Target, an mRNA interferase from Bacteroidota (possibly one domain of the protein): MVKQYDVYWVDLNPTIGAEMQKIRPCVIVSPKELNIHLDTVIIIPITSAIHGYPYRVGCQLMDRDGEIATDQIRTIDKRRLKSRIATLTTDEIAKLQDILHQMFCE

Starting binder, a 124-residue nanobody: QVQLVESGGGLVQAGDSLRLACAASGITFSDYDMGWFRQAPGKEREYIARIFTGTGSTYYADSVKGRYTISRDNAKNTAYLQMNSLKPEDTANYYCAAYRRSILETGVEDAAYWGQGTQVTVSS

Backbone model:
């Protein structure tokens, strides 16, 4: 069962242009109701290349600094999901929710 | 001078096991993740396994999960890849790679150091 705010290794290849590539950590942002019923999930990739772009959210993953690249949000087929890594902390979830609200609702 | 030297490759039969080793020198081994890639003829390098320093977390590609085990021995500055139930499609050059501990990415360009590779050939 894929849960919202869990982080998975995800195979993002193939991609086009400036889309983030590679197998990399991605956070599940789609809600439980969609995750149960659909063959897809909505994810946001995480990068260790910290640029501090607007709307990106800092996190810790495997004791490493990461940046949740909200500008790279996308829907993927569940077959792209590999193993689970972790779940975001309560504080990271709150920050991410606030940023997603700003991006899409303000 | 940094060197990663793979060993343990060879010719085996389908169903056999092999253990690859990657001996590192010239680095503080505990500051690096160790990973394995493989490259079959005519194909791109495939990211197959990684062991993360500190946490000891591991990643395996679906093609090898359940058959391969990555491990490390920091006292010997060596990473290992135990390969069980080998299949002809596992035939490839196997490369070890070292990633700095700040790196979450898995691309060829994200590794700091590479070994020269060791050939594994699995006959039917």
């Amino acid at each position: 069962m894929v849960k919202q705010y869990d982080v998975y290794w995800v195979d993002l290849n193939p991609t086009i242009g400036a889309e983030m590539q590679k197998i990399r950590p991605c956070v599940i942002v789609s809600p439980k109701e969609l995750n149960i019923h659909l063959d897809t999930v909505i994810i946001i990739p995480i990068t260790s290349a910290i640029h501090g772009y607007p709307y990106r959210v800092g996190c810790q993953l495997m004791d490493r600094d990461g940046e949740i690249a909200t500008d790279q949000i996308r829907t993927i087929d569940k077959r792209r999901l590999k193993s689970r890594i972790a779940t975001l902390t309560t504080d990271e979830i709150a920050k991410l929710q606030d940023i997603l609200h700003q991006m899409f609702c303000e | 001078q940094v060197q990663l030297v793979e060993s343990g490759g060879g010719l085996v039969q389908a169903g056999d096991s092999l253990r690859l080793a990657c001996a590192a020198s010239g680095i503080t081994f505990s500051d690096y993740d160790m990973g394995w890639f493989r490259q079959a003829p005519g194909k791109e390098r495939e990211y197959i396994a990684r062991i993360f320093t500190g946490t000891g977390s591991t990643y395996y590609a679906d093609s090898v999960k359940g058959r391969y085990t990555i491990s490390r021995d920091n006292a010997k500055n060596t990473a290992y890849l135990q390969m069980n139930s080998l299949k002809p499609e596992d035939t490839a050059n196997y490369y070890c790679a070292a990633y700095r501990r700040s790196i979450l990415e898995t691309g060829v360009e994200d590794a700091a150091y590479w070994g020269q590779g060791t050939q594994v050939t699995v006959s039917s």

The site comprises target strand residues W9, I23, R24, P25, I46, T47, R64, D65 and G66, and loop residues K22, S48, A49, M62, D63, K82 and S83. The nanobody meets it mainly through CDR2 and CDR3. Numbering is sequential along each chain and follows no antibody scheme. All structures and binding outcomes here come from computation, not experiment. Each trial adds mutations to the baseline, the best design so far, and is compared with it. Mutated residues always belong to the binder.

Trial 1, F52→L + R101→Q + I103→L, is predicted to destabilize the complex severely. In the baseline, F52 of CDR2 lies against target W9, M62 and R64, while the backbones of CDR3 residues 101 and 103 hydrogen-bond to R64. The variant has no reliable pose. Leucine may cover less of this patch than an aromatic ring does, but the mutations cannot be separated.

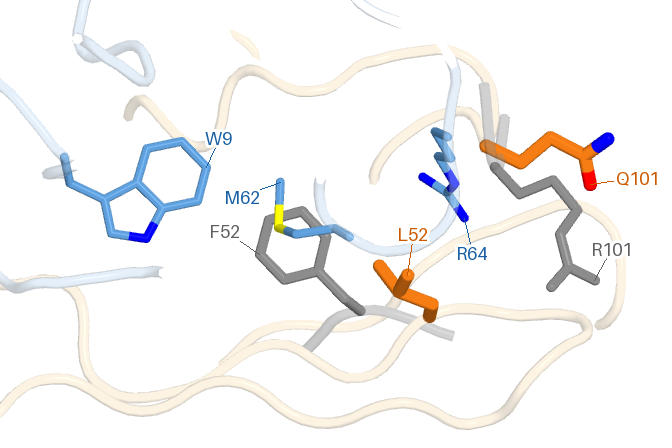
F52→L and R101→Q near target W9, M62 and R64, with old side chains in gray, new ones in orange and target residues in blue. Here and below, any dashes link polar atoms that lie close in one sampled model; the text goes by what most predictions agree on, which may be fewer bonds.

Trial 2, I103→T + T106→I, is predicted to stabilize the complex and becomes the baseline. Position 103 keeps its backbone hydrogen bond to target R64. T106 in CDR3 touches target I23 and bonds to its backbone; I106 holds I23 through a backbone-to-backbone hydrogen bond and also reaches W9. A nonpolar side chain plausibly suits these hydrophobic neighbors, although the gain belongs to the pair. Binder E105 also trades packing on target S48 for R24, and binder D110 settles against target K22.

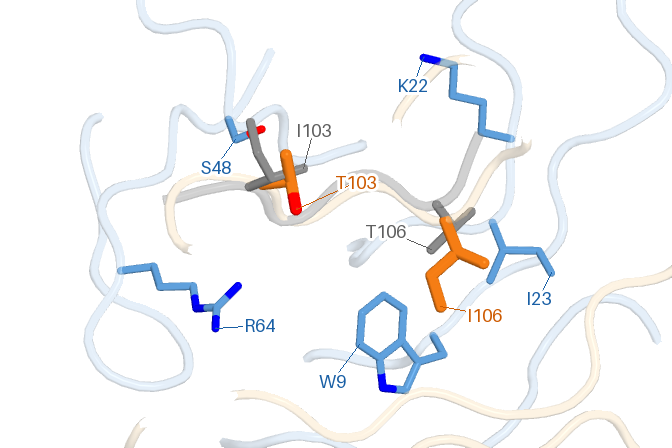
T106→I and I103→T with target W9, K22, I23, S48 and R64.

In trial 3, R50→S + T103→I + I106→T is predicted to be strongly destabilizing. R50 in CDR2 sits close to the like charge of target R64, whereas S50 makes no lasting contact. The restored I103 only grazes target S48 and R64, and T106 only grazes I23. Removing an apparent repulsion therefore does not make up for undoing trial 2.

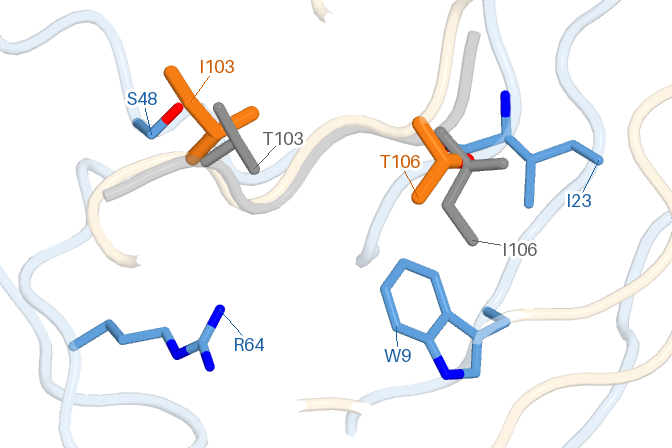
I106→T and T103→I with target W9, I23, S48 and R64.

Trial 4, T55→D, leaves predicted stability essentially unchanged, and the baseline stays. T55 in CDR2 rests on target M62, which aspartate hardly reaches. This contact appears to contribute little.

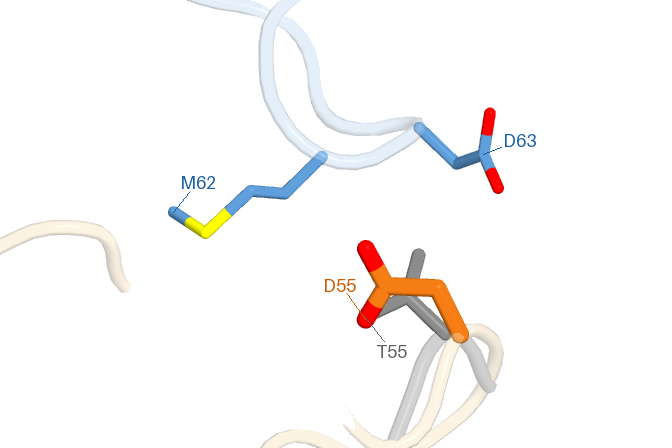
T55→D beside target M62 and D63.

Trial 5 combines R50→D + S102→Q + I106→D, with a large predicted destabilization. No dependable pose emerges. In the baseline, S102 of CDR3 only brushes target S48, but I106 lies on W9 and I23, where a carboxylate would be poorly accommodated. Aspartate at 50 could in principle complement target R64, yet no benefit shows in this combination.

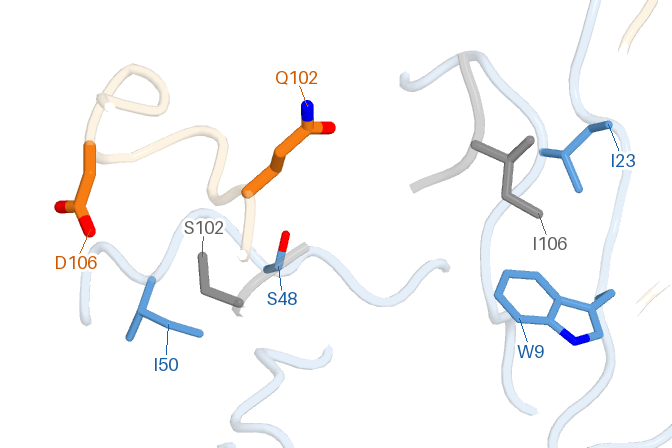
I106→D and S102→Q, laid onto the earlier design's pose, with target W9, I23, S48 and I50.

Trial 6, R50→K + L104→S, is also predicted to destabilize the complex greatly. Lysine retains the positive charge at 50. Serine removes the CDR3 leucine that fits against target P25, S48 and R64 and whose backbone bonds to S48. Lost nonpolar bulk is a plausible cause, but the pose is too uncertain to confirm it.

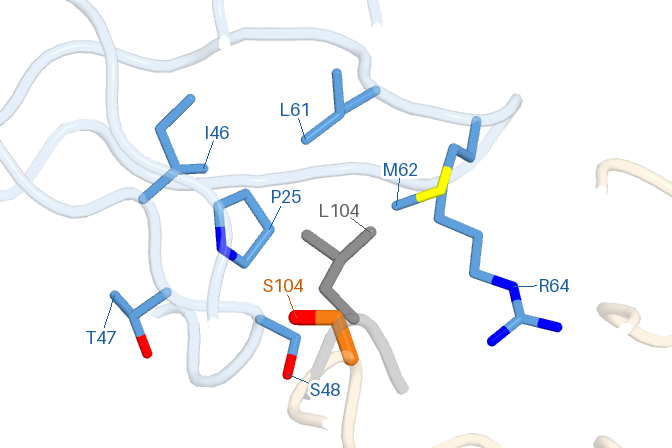
L104→S among target P25, I46, T47, S48, L61, M62 and R64.

For trial 7, S57→R + Y59→E + R101→P, the prediction is a less stable complex. In CDR2, R57 gains contacts that serine lacks, hydrogen-bonding to target S83 and the R84 backbone and leaning on I85. E59 bonds to target W9 and S83 and still touches W9, but gives up the tyrosine's packing on I23 and K82. P101 keeps the backbone bond to R64, while binder T55 leaves M62. The new polar contacts may not repay the lost packing.

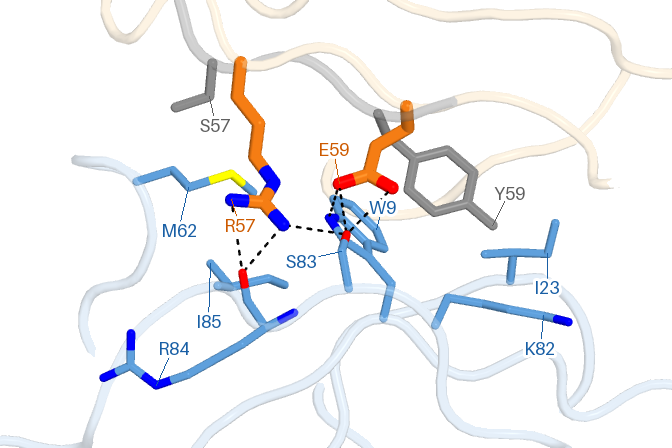
Y59→E and S57→R with target W9, I23, M62, K82, S83, R84 and I85.

Trial 8, T53→S + L104→V, is predicted to destabilize the complex markedly. S53 in CDR2 retains the backbone hydrogen bond to target R64 and adds a side-chain bond. V104 still touches P25 and R64 and bonds to S48, but its packing shifts from S48 to M62. Binder D110 no longer lies against target K22. Valine may fill the space less well, though these modest changes do not account for so large a drop.

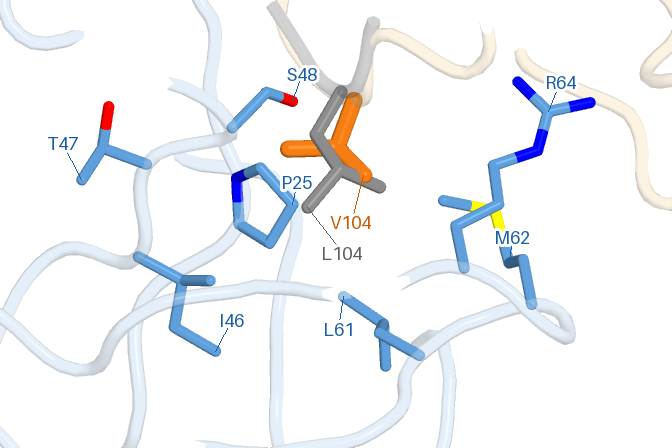
L104→V among target P25, I46, T47, S48, L61, M62 and R64.

Trial 9, T103→I + D110→E, is predicted to be neutral and is not carried forward. Position 103 bonds to target R64 through its backbone with either side chain, and E110 in CDR3 reproduces the packing and salt bridge with K22. This hints that I106 matters more than T103 in trial 2, although the change at 110 could mask an effect.

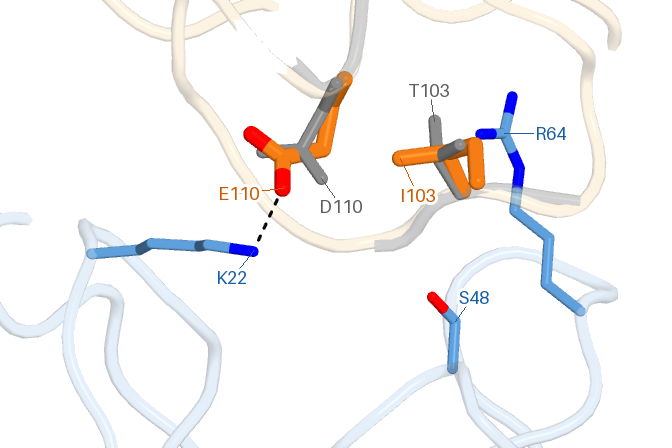
T103→I and D110→E with target K22, S48 and R64.

Trial 10, F52→Y + T55→Y + E105→W, brings a steep predicted destabilization. The baseline's E105, in CDR3, lies against target K22 and R24, forms a salt bridge with R24, and hydrogen-bonds to T47 and to both the side chain and backbone of S48. Tryptophan cannot supply that chemistry, and the tyrosines add bulk near M62. The variant cannot be placed with confidence, so the cause is unresolved.

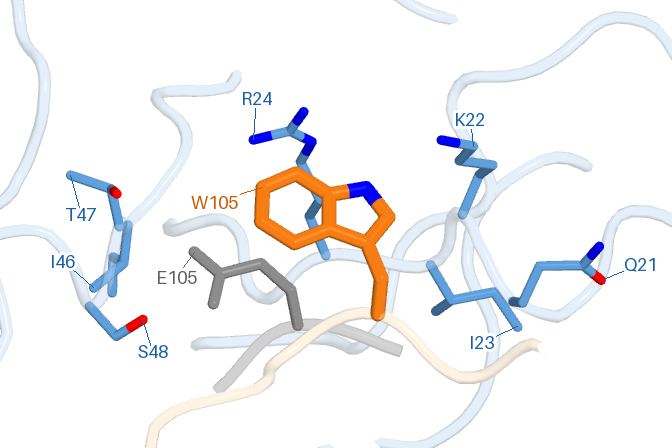
E105→W with target Q21, K22, I23, R24, I46, T47 and S48.

In trial 11, R50→N + S102→D + L104→K is predicted to destabilize the complex heavily. Again there is no trustworthy pose. Asparagine removes the charge at 50, and aspartate adds one at the marginal position 102. Lysine puts a positive charge where leucine meets target P25 and R64, which is probably a poor match for both.

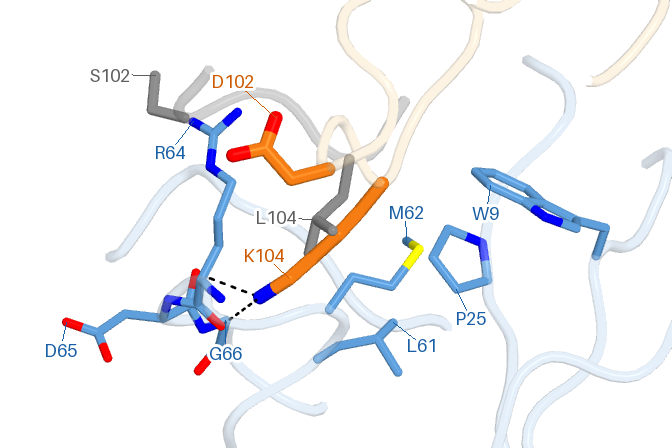
L104→K and S102→D with target W9, P25, L61, M62, R64, D65 and G66.

Trial 12, E105→S alone, is predicted to destabilize the complex. Serine still touches target K22 and R24, but the salt bridge to R24 and the hydrogen bonds to T47 and S48 disappear. Neighboring binder L104 also loses its backbone bond to S48. Glutamate's reach and charge appear to anchor this stretch of CDR3.

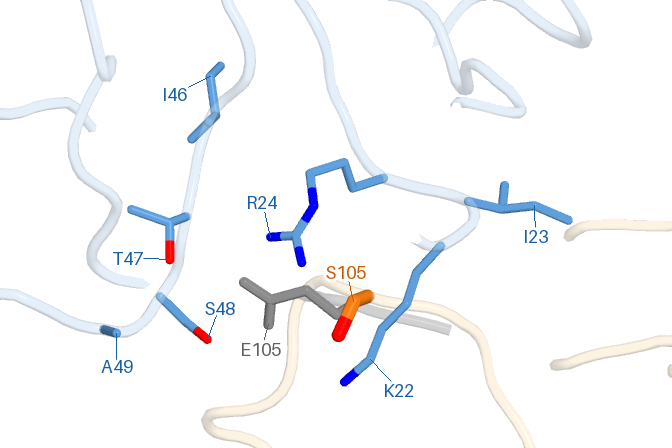
E105→S with target K22, I23, R24, I46, T47, S48 and A49.

With R101→G + E105→Y in trial 13, predicted stability falls sharply. G101 preserves the backbone bond to target R64. Y105 spreads across K22, R24, T47 and S48 and bonds to T47 and the S48 backbone, but cannot form the salt bridge. Binder Y59 also slips off target K82. Broader packing seems not to replace the charge, although glycine may also loosen the loop.

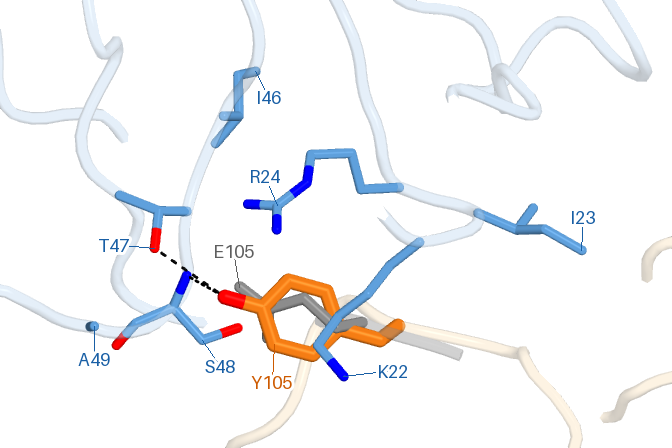
E105→Y with target K22, I23, R24, I46, T47, S48 and A49.

Trial 14, R101→Q + E105→Q, is predicted to destabilize the complex substantially. The backbone bond from 101 to target R64 persists. Q105, similar in shape to glutamate but neutral, keeps only packing on R24 and a hydrogen bond to S48. The result is consistent with a need for negative charge at 105, but because the drop exceeds that for serine alone, losing R101 may contribute.

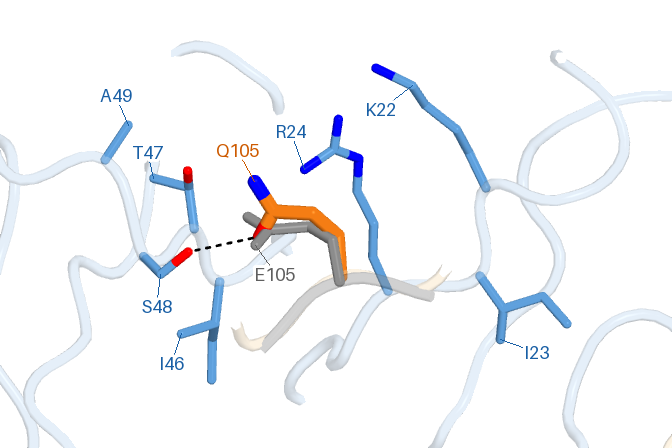
E105→Q with target K22, I23, R24, I46, T47, S48 and A49.

Trial 15, D33→V, is predicted to be severely destabilizing on its own. D33 in CDR1 forms a salt bridge with target R64, and with valine no credible pose is found. The carboxylate probably secures R64 and may offset the nearby positive charge of binder R50.

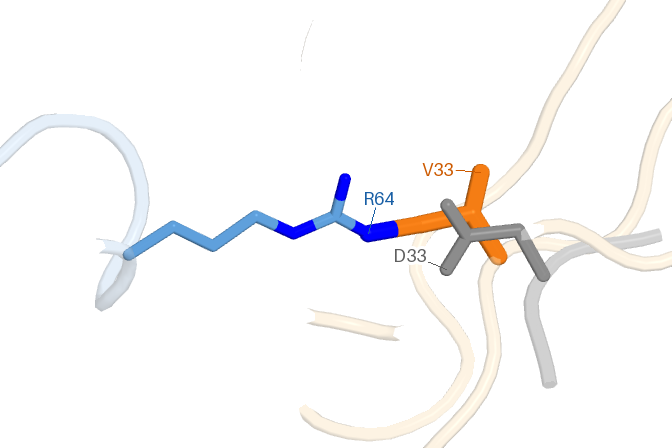
D33→V beside target R64.

Trial 16, L104→F, is predicted to stabilize the complex and gives a new baseline. Phenylalanine retains leucine's packing on target P25, S48 and R64 and extends it to I46, T47, M62 and G66. The backbone bond from 104 to S48 is lost, but binder E105 regains packing on that residue. The larger ring appears to fill a pocket that leucine only partly occupies, in line with the poor predictions for variants carrying serine, valine or lysine here.

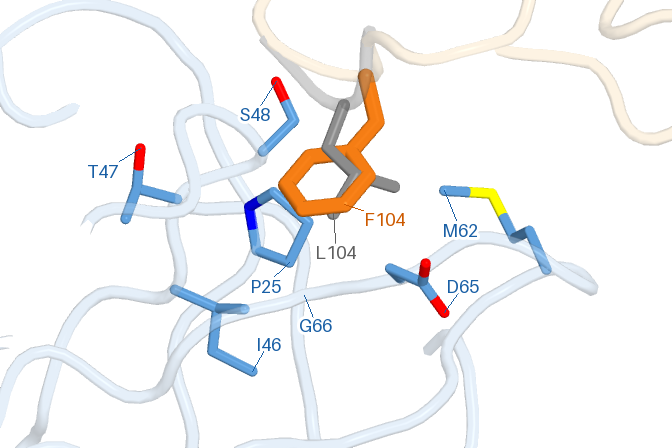
L104→F among target P25, I46, T47, S48, M62, D65 and G66.

In trial 17, Y59→F + S102→R + G107→S is predicted to stabilize the complex further, and all three mutations are carried forward. F59 covers target W9, I23 and K82 as tyrosine does, suggesting that the hydroxyl is dispensable. R102 merely skims S48 and R64. S107 in CDR3 rests against K22, where glycine makes no stable contact, while binder T55 leaves M62. The added contact and a less flexible loop could both help, but no mutation is isolated.

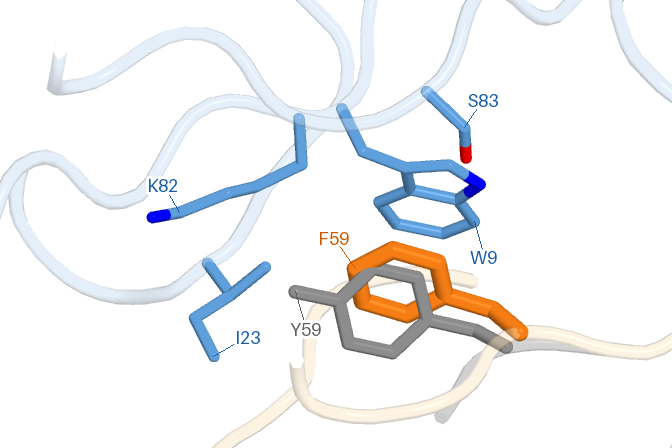
Y59→F with target W9, I23, K82 and S83.

Trial 18, T53→D, is predicted to destabilize the complex. The backbone bond to target R64 remains, and binder T55 returns to M62, so the contacts do not explain the loss. Although it is near an arginine, the new aspartate forms no salt bridge.

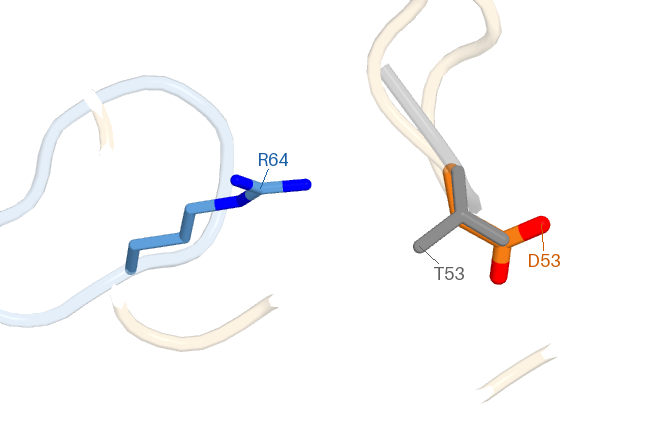
T53→D beside target R64.

Trial 19, T53→P + R101→N + E109→R, is predicted to destabilize the complex greatly. P53 loses the backbone bond to target R64, and binder F104 no longer packs on that residue, although N101 keeps its bond. Position 109 in CDR3 has no persistent contact before or after. Proline may distort CDR2 and disturb the arrangement around R64, but the other mutations may share the cost.

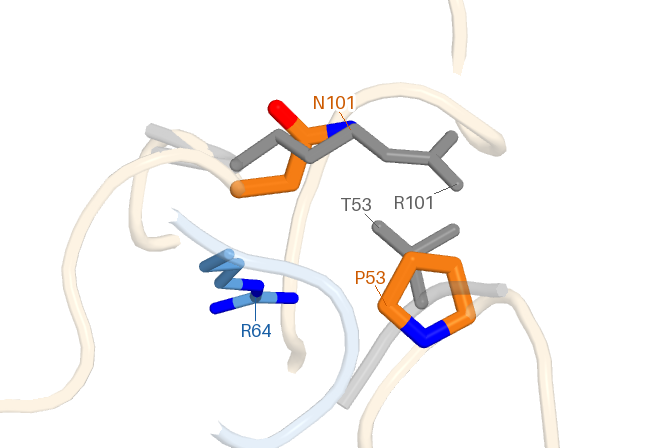
R101→N and T53→P beside target R64.

The best design overall is that of trial 17, which carries Y59→F + S102→R + I103→T + L104→F + T106→I + G107→S. It is predicted to form a far more stable complex than the starting nanobody, with a confidently modelled interface.

Final binder: QVQLVESGGGLVQAGDSLRLACAASGITFSDYDMGWFRQAPGKEREYIARIFTGTGSTFYADSVKGRYTISRDNAKNTAYLQMNSLKPEDTANYYCAAYRRRTFEISVEDAAYWGQGTQVTVSS

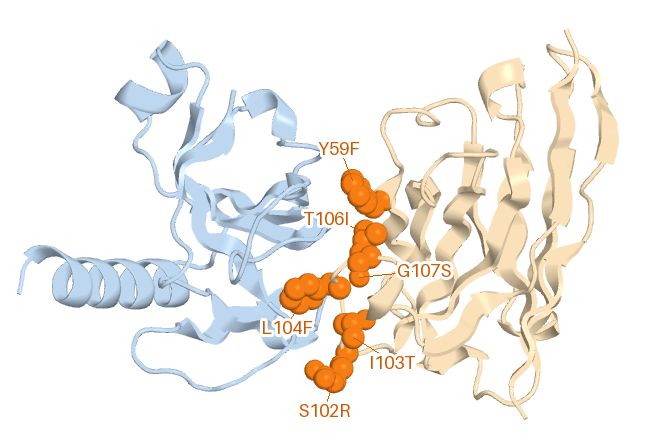
The whole final complex, with the target in pale blue, the binder in pale orange and side chains that differ from the start as orange spheres.

For this target, the predictions favor two acidic anchors in the binder. D33 pairs with target R64, which is also held by the backbones of binder residues 53, 101 and 103. E105 pairs with target R24 and hydrogen-bonds to T47 and S48. Next to it, position 104 does best with phenylalanine, in the pocket lined by target P25, I46 and M62. The favored designs also cover target W9 and I23 with nonpolar side chains: aromatic rings at 52 and 59 and isoleucine at 106. At the edges, binder D110 and framework D62 form salt bridges with target K22 and K82, respectively. Positions 55, 103 and 110 appear to tolerate the alternatives tried.

The predictions argue against neutralizing D33 or E105 and against aspartate at 53. With less certainty, because these mutations come in combinations, they disfavor small or charged residues at 104, acids at 59 or 106, and proline at 53. Every variant that replaces R50 or R101 also fares worse, though always with other mutations present, so both are best retained even though R50 lies near a like charge.